The target is the PadR N-terminal domain-containing protein of Paenibacillus, a transcription regulator. Its binding site spans a helical surface and the strands and loops beside it.

Target sequence: MSQHRNHRHKRGDRVGRIQLAILQLLRIEQMHGYQIIKQLEERAEGLYSPSAGTVYPALQELHDKGLIDIDEQKDKKVYFLNENGIKYVQDLGLESDQFWSEWRHRLAWKQSEEFKMLRDELDKWEQELHHAKKQLIRNPARTEELMAILADARKQVSLWTQMDKDTENKV

Starting sequence of the 64-residue minibinder: MKIDFEKLTPEQKELLLMDLGPKDWIGPDGPSPPTPEDIEAVKKKLEENPELQQEYYEKLIARQ

Here is the predicted structure of the unmutated complex.
Amino acid sequence: MSQHRNHRHKRGDRVGRIQLAILQLLRIEQMHGYQIIKQLEERAEGLYSPSAGTVYPALQELHDKGLIDIDEQKDKKVYFLNENGIKYVQDLGLESDQFWSEWRHRLAWKQSEEFKMLRDELDKWEQELHHAKKQLIRNPARTEELMAILADARKQVSLWTQMDKDTENKV
Amino acid sequence: MKIDFEKLTPEQKELLLMDLGPKDWIGPDGPSPPTPEDIEAVKKKLEENPELQQEYYEKLIARQ
């Protein structure tokens, strides 16, 4: 049985957003590292300028996952999708124009005031949960009280998420 | 034009490794920091290839 670790493949097999963007670029043609950076900047249309410090580890991870290979042409490394990488991108079924439109949309969202407000609120939640868990160490009898609060919040978010499919009640 | 490695930022060094470093820049067991040998290999490659050094000087340094 090849599945001896729980959900390892679900998390370890998924690639991050910048890794997906790199795969989409390499789907079209092989590239040097500099070209990958410039193409990501161009596709971001001014919303993002990835550094070598971001792209280099992403390339290392894609190579470790067996999705890209490296060749050498005129003393420069050229990155390209291998057979596994081609199959991976094909299995995702992502259309190029739709991917890049969503890529830019996500970049714009991360720079929005709405995202900042959400991030700030989530940070406050993390702090409160940290303090609550510490109180449970000293008073475990209160565990059911905290669980009830969290379960109710989870249910409310789930309902909110279902309403988003209608797009009429997002406020 | 010559690239002065002592004046390069970490990001510029990483770009050189991405493009010019050893073909198997990732060890067989995953990502690792570049070794001094990797850096020396890049330096040697640039010293032996003036056109390549000029290209990366323009990409990394002159565009400042």

The helical surface includes target G33, Y34, A52, G53 and Y56, and the neighboring stretch includes target E72, D75, K76 and K77. Binder helix 1 reaches across both, with further contacts from the following loop and helices 2 and 3. Every structure and outcome here is computed, and none has been measured.

Each design mutates the incumbent, the best binder so far, and is compared with it.

The first design makes D19W in helix 1. Binder D19 packs on target G33, hydrogen bonds to the backbone of G33 and Y34, and pairs its own backbone with that of target K77. Predicted affinity is far lower, and no reliable binding pose emerges. A bulky indole probably cannot fit where the small carboxylate meets the target backbone.

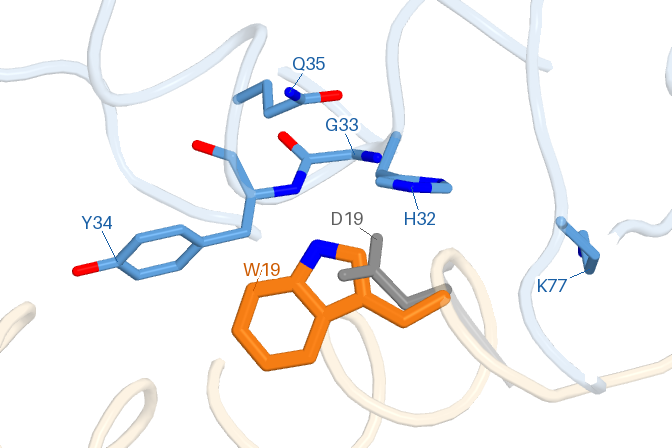
D19W overlaid on the incumbent's pose, with the old side chain in gray, the new one in orange and target residues, including G33, Y34 and K77, in blue. Here and below, any dashes link polar atoms that lie close in one sampled model; the text goes by what most predictions agree on, which may be fewer bonds.

L15E changes a helix 1 leucine that rests against target Y34. The mutation is predicted to diminish binding sharply. The model cannot place the binder with confidence, perhaps because a charge is a poor substitute for a hydrocarbon against the aromatic ring.

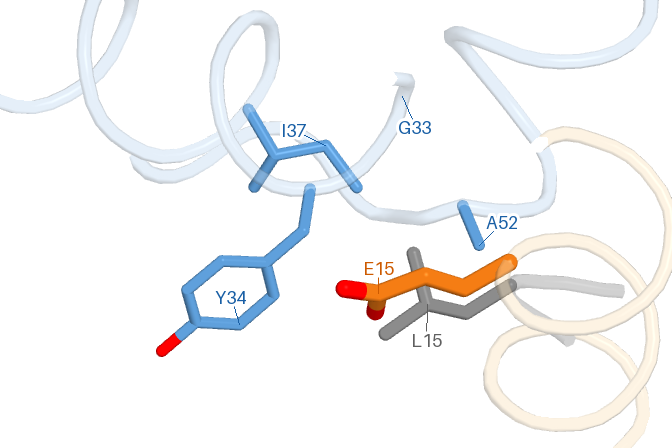
L15E overlaid on the incumbent's pose, near target Y34 and A52.

In helix 2, K45E replaces a lysine that forms a salt bridge with target E72, packs on target D75 and hydrogen bonds to its backbone. Predicted affinity is much lower, with no dependable pose. Facing these acidic residues, glutamate likely turns attraction into repulsion.

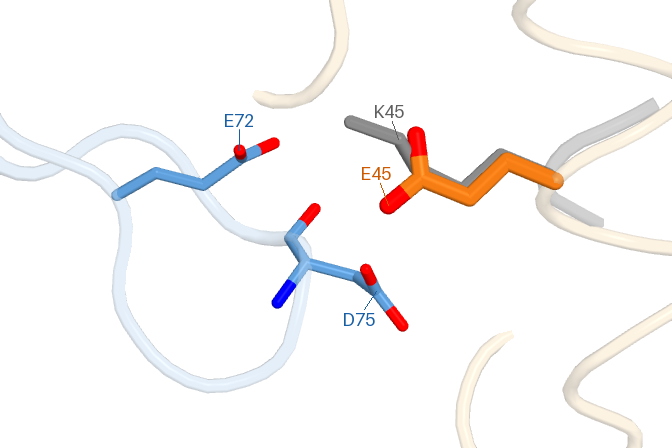
K45E overlaid on the incumbent's pose, beside target E72 and D75.

E14Y alters a helix 1 glutamate that hydrogen bonds to the backbone of target G53 and lies against target Y56. It is predicted to boost binding greatly, and this design becomes the incumbent. The tyrosine packs on target A52, G53 and Y56, while binder E11 takes over the bond to G53 and binder R63 meets target Y34. A flat ring plausibly suits the surface left open by small alanine and glycine residues.

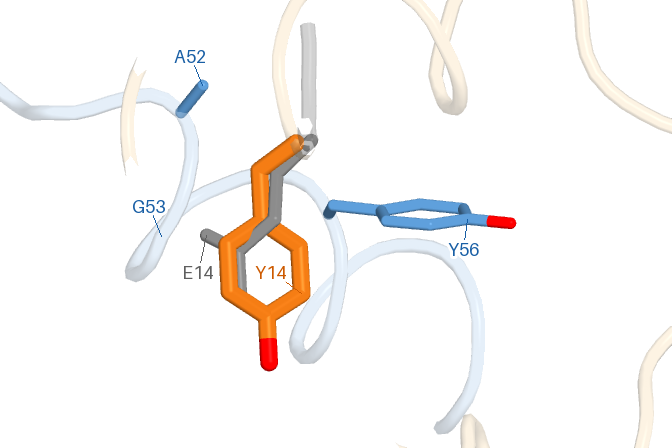
E14Y with target A52, G53 and Y56.

Next comes K59I, at a helix 3 lysine that leans on target Y34. Predicted affinity is essentially unchanged, so the incumbent stays. Isoleucine also packs on Y34, while several helix 1 contacts rearrange. The lysine's hydrocarbon stem may matter more here than its charge.

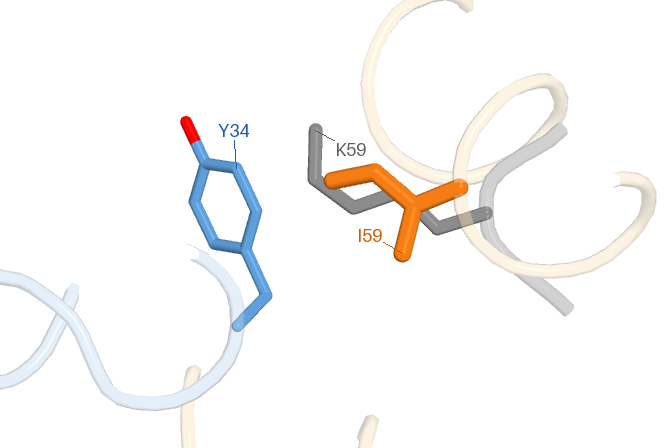
K59I beside target Y34.

L15R puts arginine in place of the binder leucine touching target Y34. Predicted affinity is far lower, and the binder finds no convincing pose. Both signs of charge have now been costly here, suggesting a preference for a nonpolar side chain.

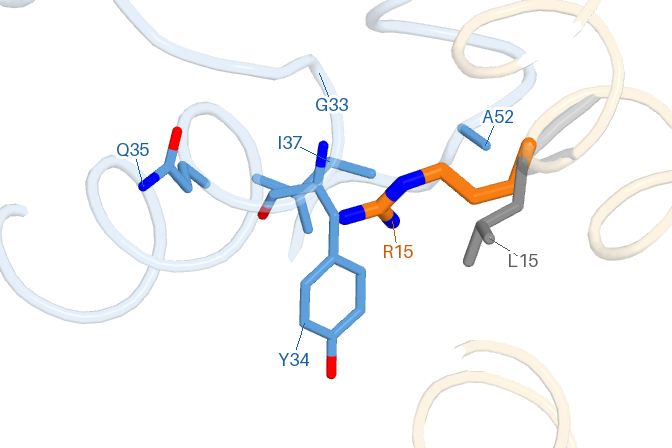
L15R overlaid on the incumbent's pose, near target Y34 and A52.

L20H changes the helix 1 leucine that packs on target K76. This is predicted to diminish binding severely, leaving the pose uncertain. A polar imidazole may be a poor partner for the lysine's aliphatic stem.

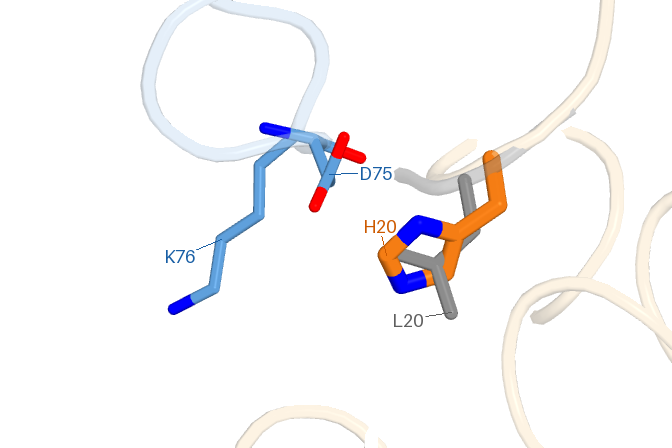
L20H overlaid on the incumbent's pose, beside target D75 and K76.

D19N neutralizes the binder aspartate bonded to the backbone of target G33 and Y34. Predicted affinity holds about level, and the mutation is not adopted. Asparagine keeps those bonds and the backbone pairing with target K77, and also packs on Y34. Shape and a well-placed hydrogen bond acceptor seem to count for more than charge.

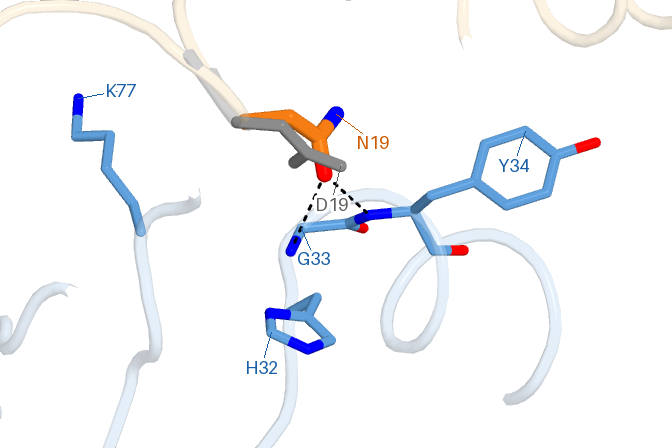
D19N with target G33, Y34 and K77.

M18W replaces a helix 1 methionine nestled among target G33, I37, V55, Y56 and L59, with a backbone hydrogen bond to target Y79. Predicted affinity is much lower, and no trustworthy pose results. This hydrophobic pocket probably admits a slender, flexible chain more readily than a rigid double ring.

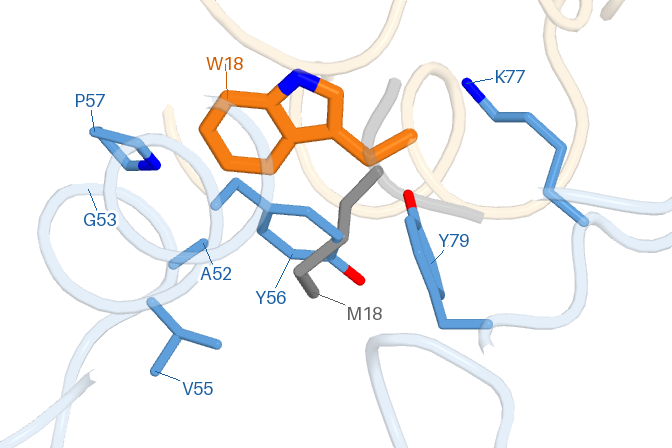
M18W near target V55, Y56 and Y79.

P10L changes a helix 1 proline that has no steady contact with the target. Predicted affinity is higher, and the design becomes the incumbent, carrying both P10L and E14Y. Leucine makes no steady contact either, but binder Y14, L15 and K23 gain packing on target P57, A52 and D71, respectively. The effect appears indirect, perhaps a small adjustment in how the helix sits.

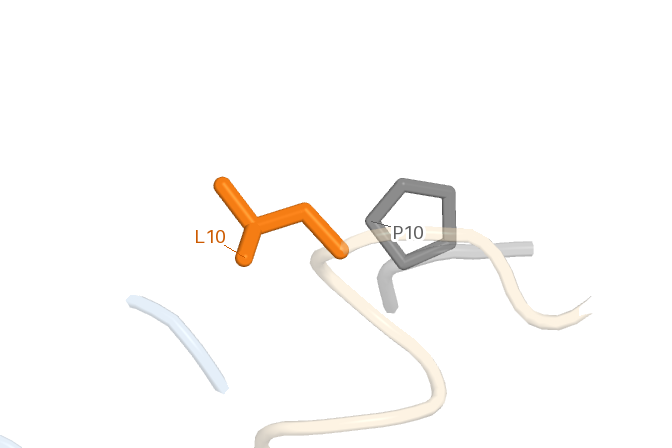
P10L, with no target residue close enough to be drawn.

In the loop after helix 1, G21E adds a side chain to a glycine that only grazes target K77. The change is predicted to diminish binding greatly, and the model settles on no clear pose. So faint a contact does not explain the loss, but the turn may need backbone angles that glycine adopts most easily.

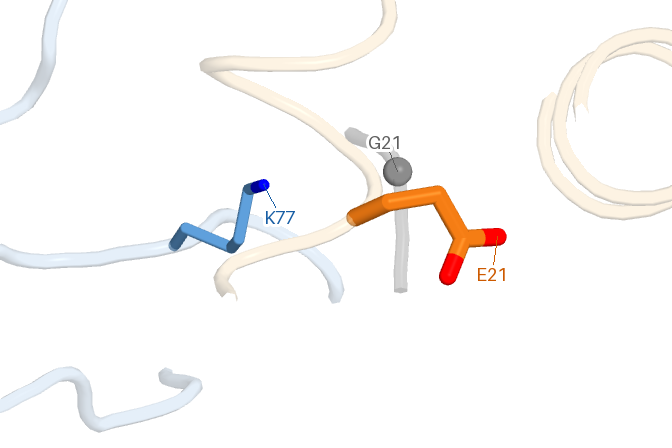
G21E overlaid on the incumbent's pose, beside target K77.

D19S shortens the binder side chain that bonds to the backbone of target G33 and Y34. Predicted affinity is far lower. Serine retains the backbone pairing with target K77 but loses the bonds to G33 and Y34. It is probably too short to reach them, whereas asparagine matches aspartate's length.

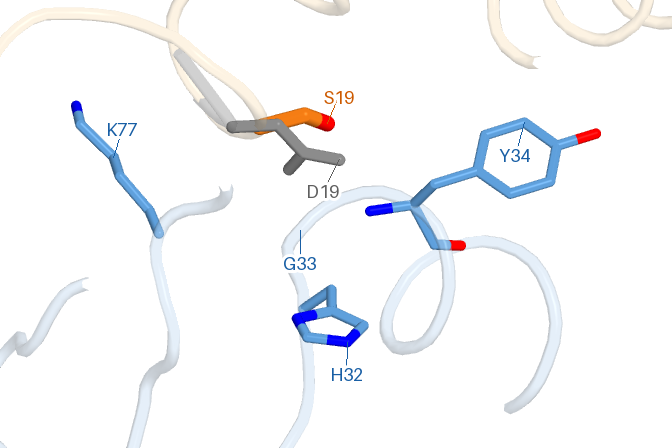
D19S with target G33, Y34 and K77.

Y14Q removes the binder ring that now covers target A52, G53, Y56 and P57. Predicted affinity is lower. Glutamine still packs on A52 and Y56 but gives up G53 and P57, suggesting that a narrow chain covers too little of this patch.

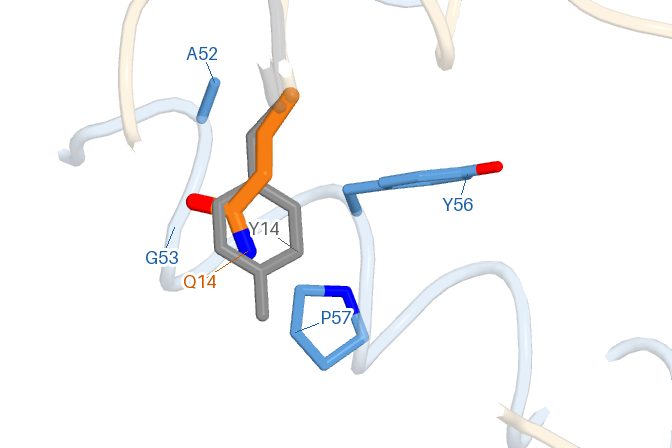
Y14Q with target A52, G53, Y56 and P57.

Y14K exchanges the same tyrosine, on the same patch, for lysine. It is predicted to diminish binding markedly. Lysine merely brushes target A52, G53 and Y56, and binder L15 loses its contact with A52. Poor packing and a charge beside a largely nonpolar surface may both contribute.

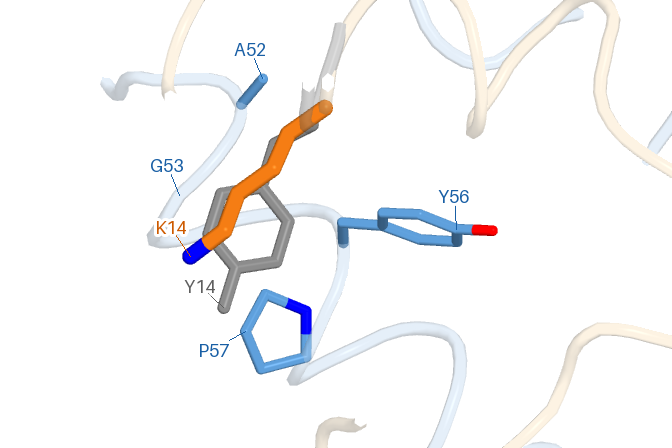
Y14K with target A52, G53, Y56 and P57.

E55R reverses the charge of a helix 3 glutamate that forms a salt bridge with target K76. Predicted affinity is much lower. Arginine holds no steady contact with the target, as expected if the lysine repels it.

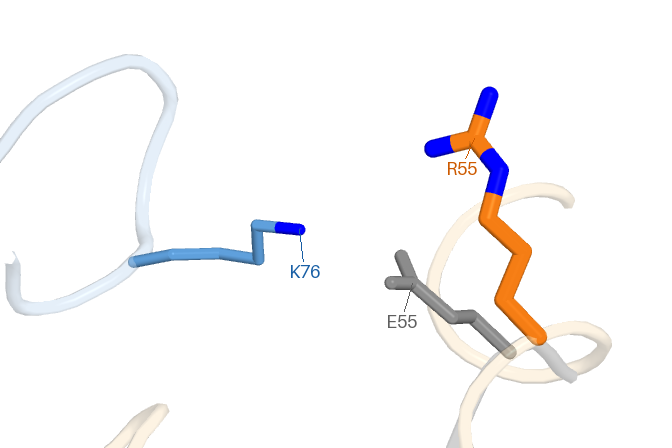
E55R beside target K76.

Y14E restores the original glutamate in place of the binder ring lying across target A52, G53, Y56 and P57. Predicted affinity is far lower, even with L10 present. Glutamate packs only on A52 and Y56, like glutamine, and its larger penalty hints that charge adds to the cost of losing the ring.

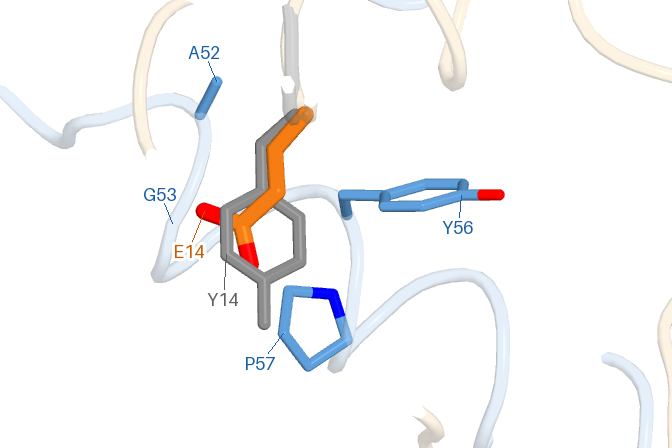
Y14E with target A52, G53, Y56 and P57.

In helix 3, L52K changes another leucine that packs on target K76. The mutation is predicted to diminish binding. Lysine keeps that packing and hydrogen bonds to the backbone of target K74, but binder K45 loses its bond to target D75, and binder K59 sits close to K76. Crowded positive charges may outweigh the new bond.

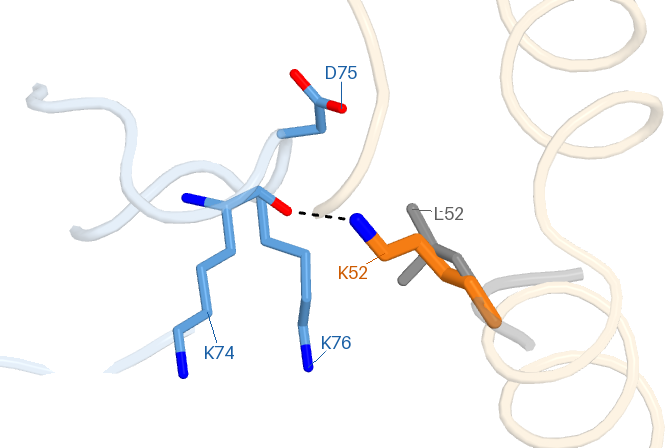
L52K with target K74, D75 and K76.

L52A trims the same binder leucine, the one against target K76, to a methyl group. Predicted affinity is lower. Alanine has no steady target contact, and binder K59 again nears K76. Together, the two mutations suggest that this position needs both reach and nonpolar character.

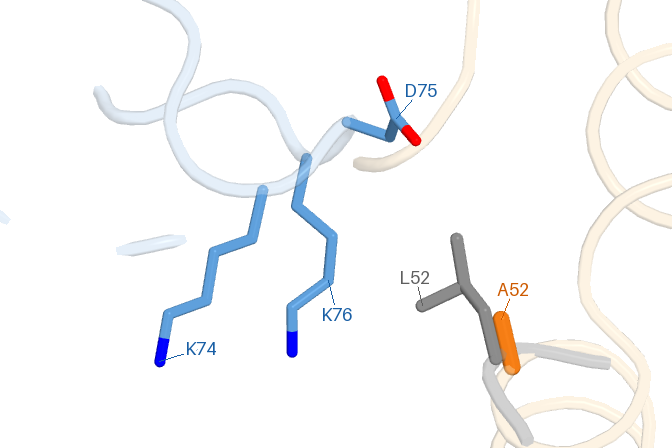
L52A with target K74, D75 and K76.

L15W enlarges the binder leucine that now packs on target Y34 and A52. Predicted affinity is far lower. Tryptophan keeps both contacts, but binder R63 loses its packing on Y34, and binder P31 leaves target E61. The contacts explain this only partly, though the bulk may displace neighbors, so size seems to matter here as well as polarity.

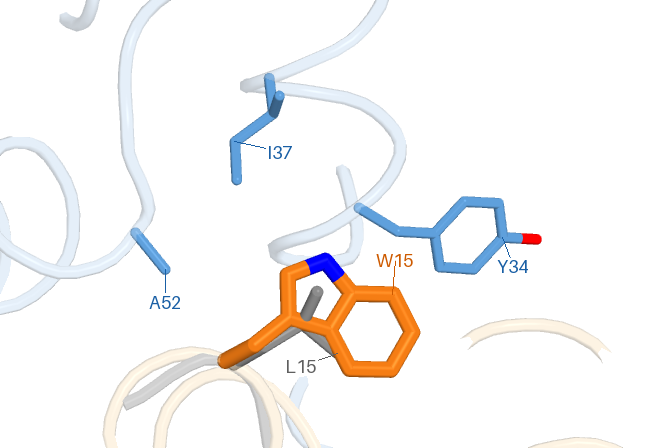
L15W with target Y34, I37 and A52.

The best design overall carries E14Y and P10L. Its predicted affinity is far higher than that of the starting binder, and its interface is modelled with confidence.

Final sequence: MKIDFEKLTLEQKYLLLMDLGPKDWIGPDGPSPPTPEDIEAVKKKLEENPELQQEYYEKLIARQ

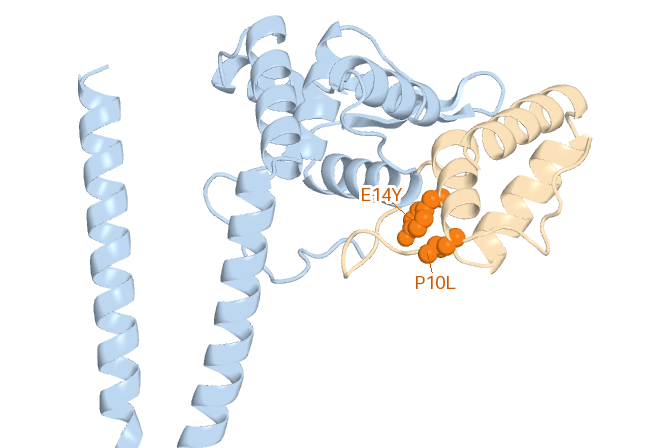
The final complex, with the target in pale blue, the binder in pale orange and the side chains that differ from the start as orange spheres.

On the target's helical surface, the predictions favor closely fitted side chains from binder helix 1. These are an aromatic ring at 14 over target A52, G53, Y56 and P57, a leucine at 15 against target Y34, and a slender methionine at 18 in the hydrophobic pocket. Binder position 19 does best with aspartate or asparagine to reach the backbone of target G33 and Y34. Leucine is preferred to proline at 10, and glycine is worth keeping at 21, while 59 accepts lysine or isoleucine.

Along the target's strands and loop, the predictions favor complementary charges, with binder K45 facing target E72 and binder E55 facing target K76, and leucines at binder 20 and 52 packing on that same lysine. They disfavor reversing either salt bridge, placing a charge at 14, 15 or 52, shortening 19 or 52, and forcing tryptophan into 15, 18 or 19.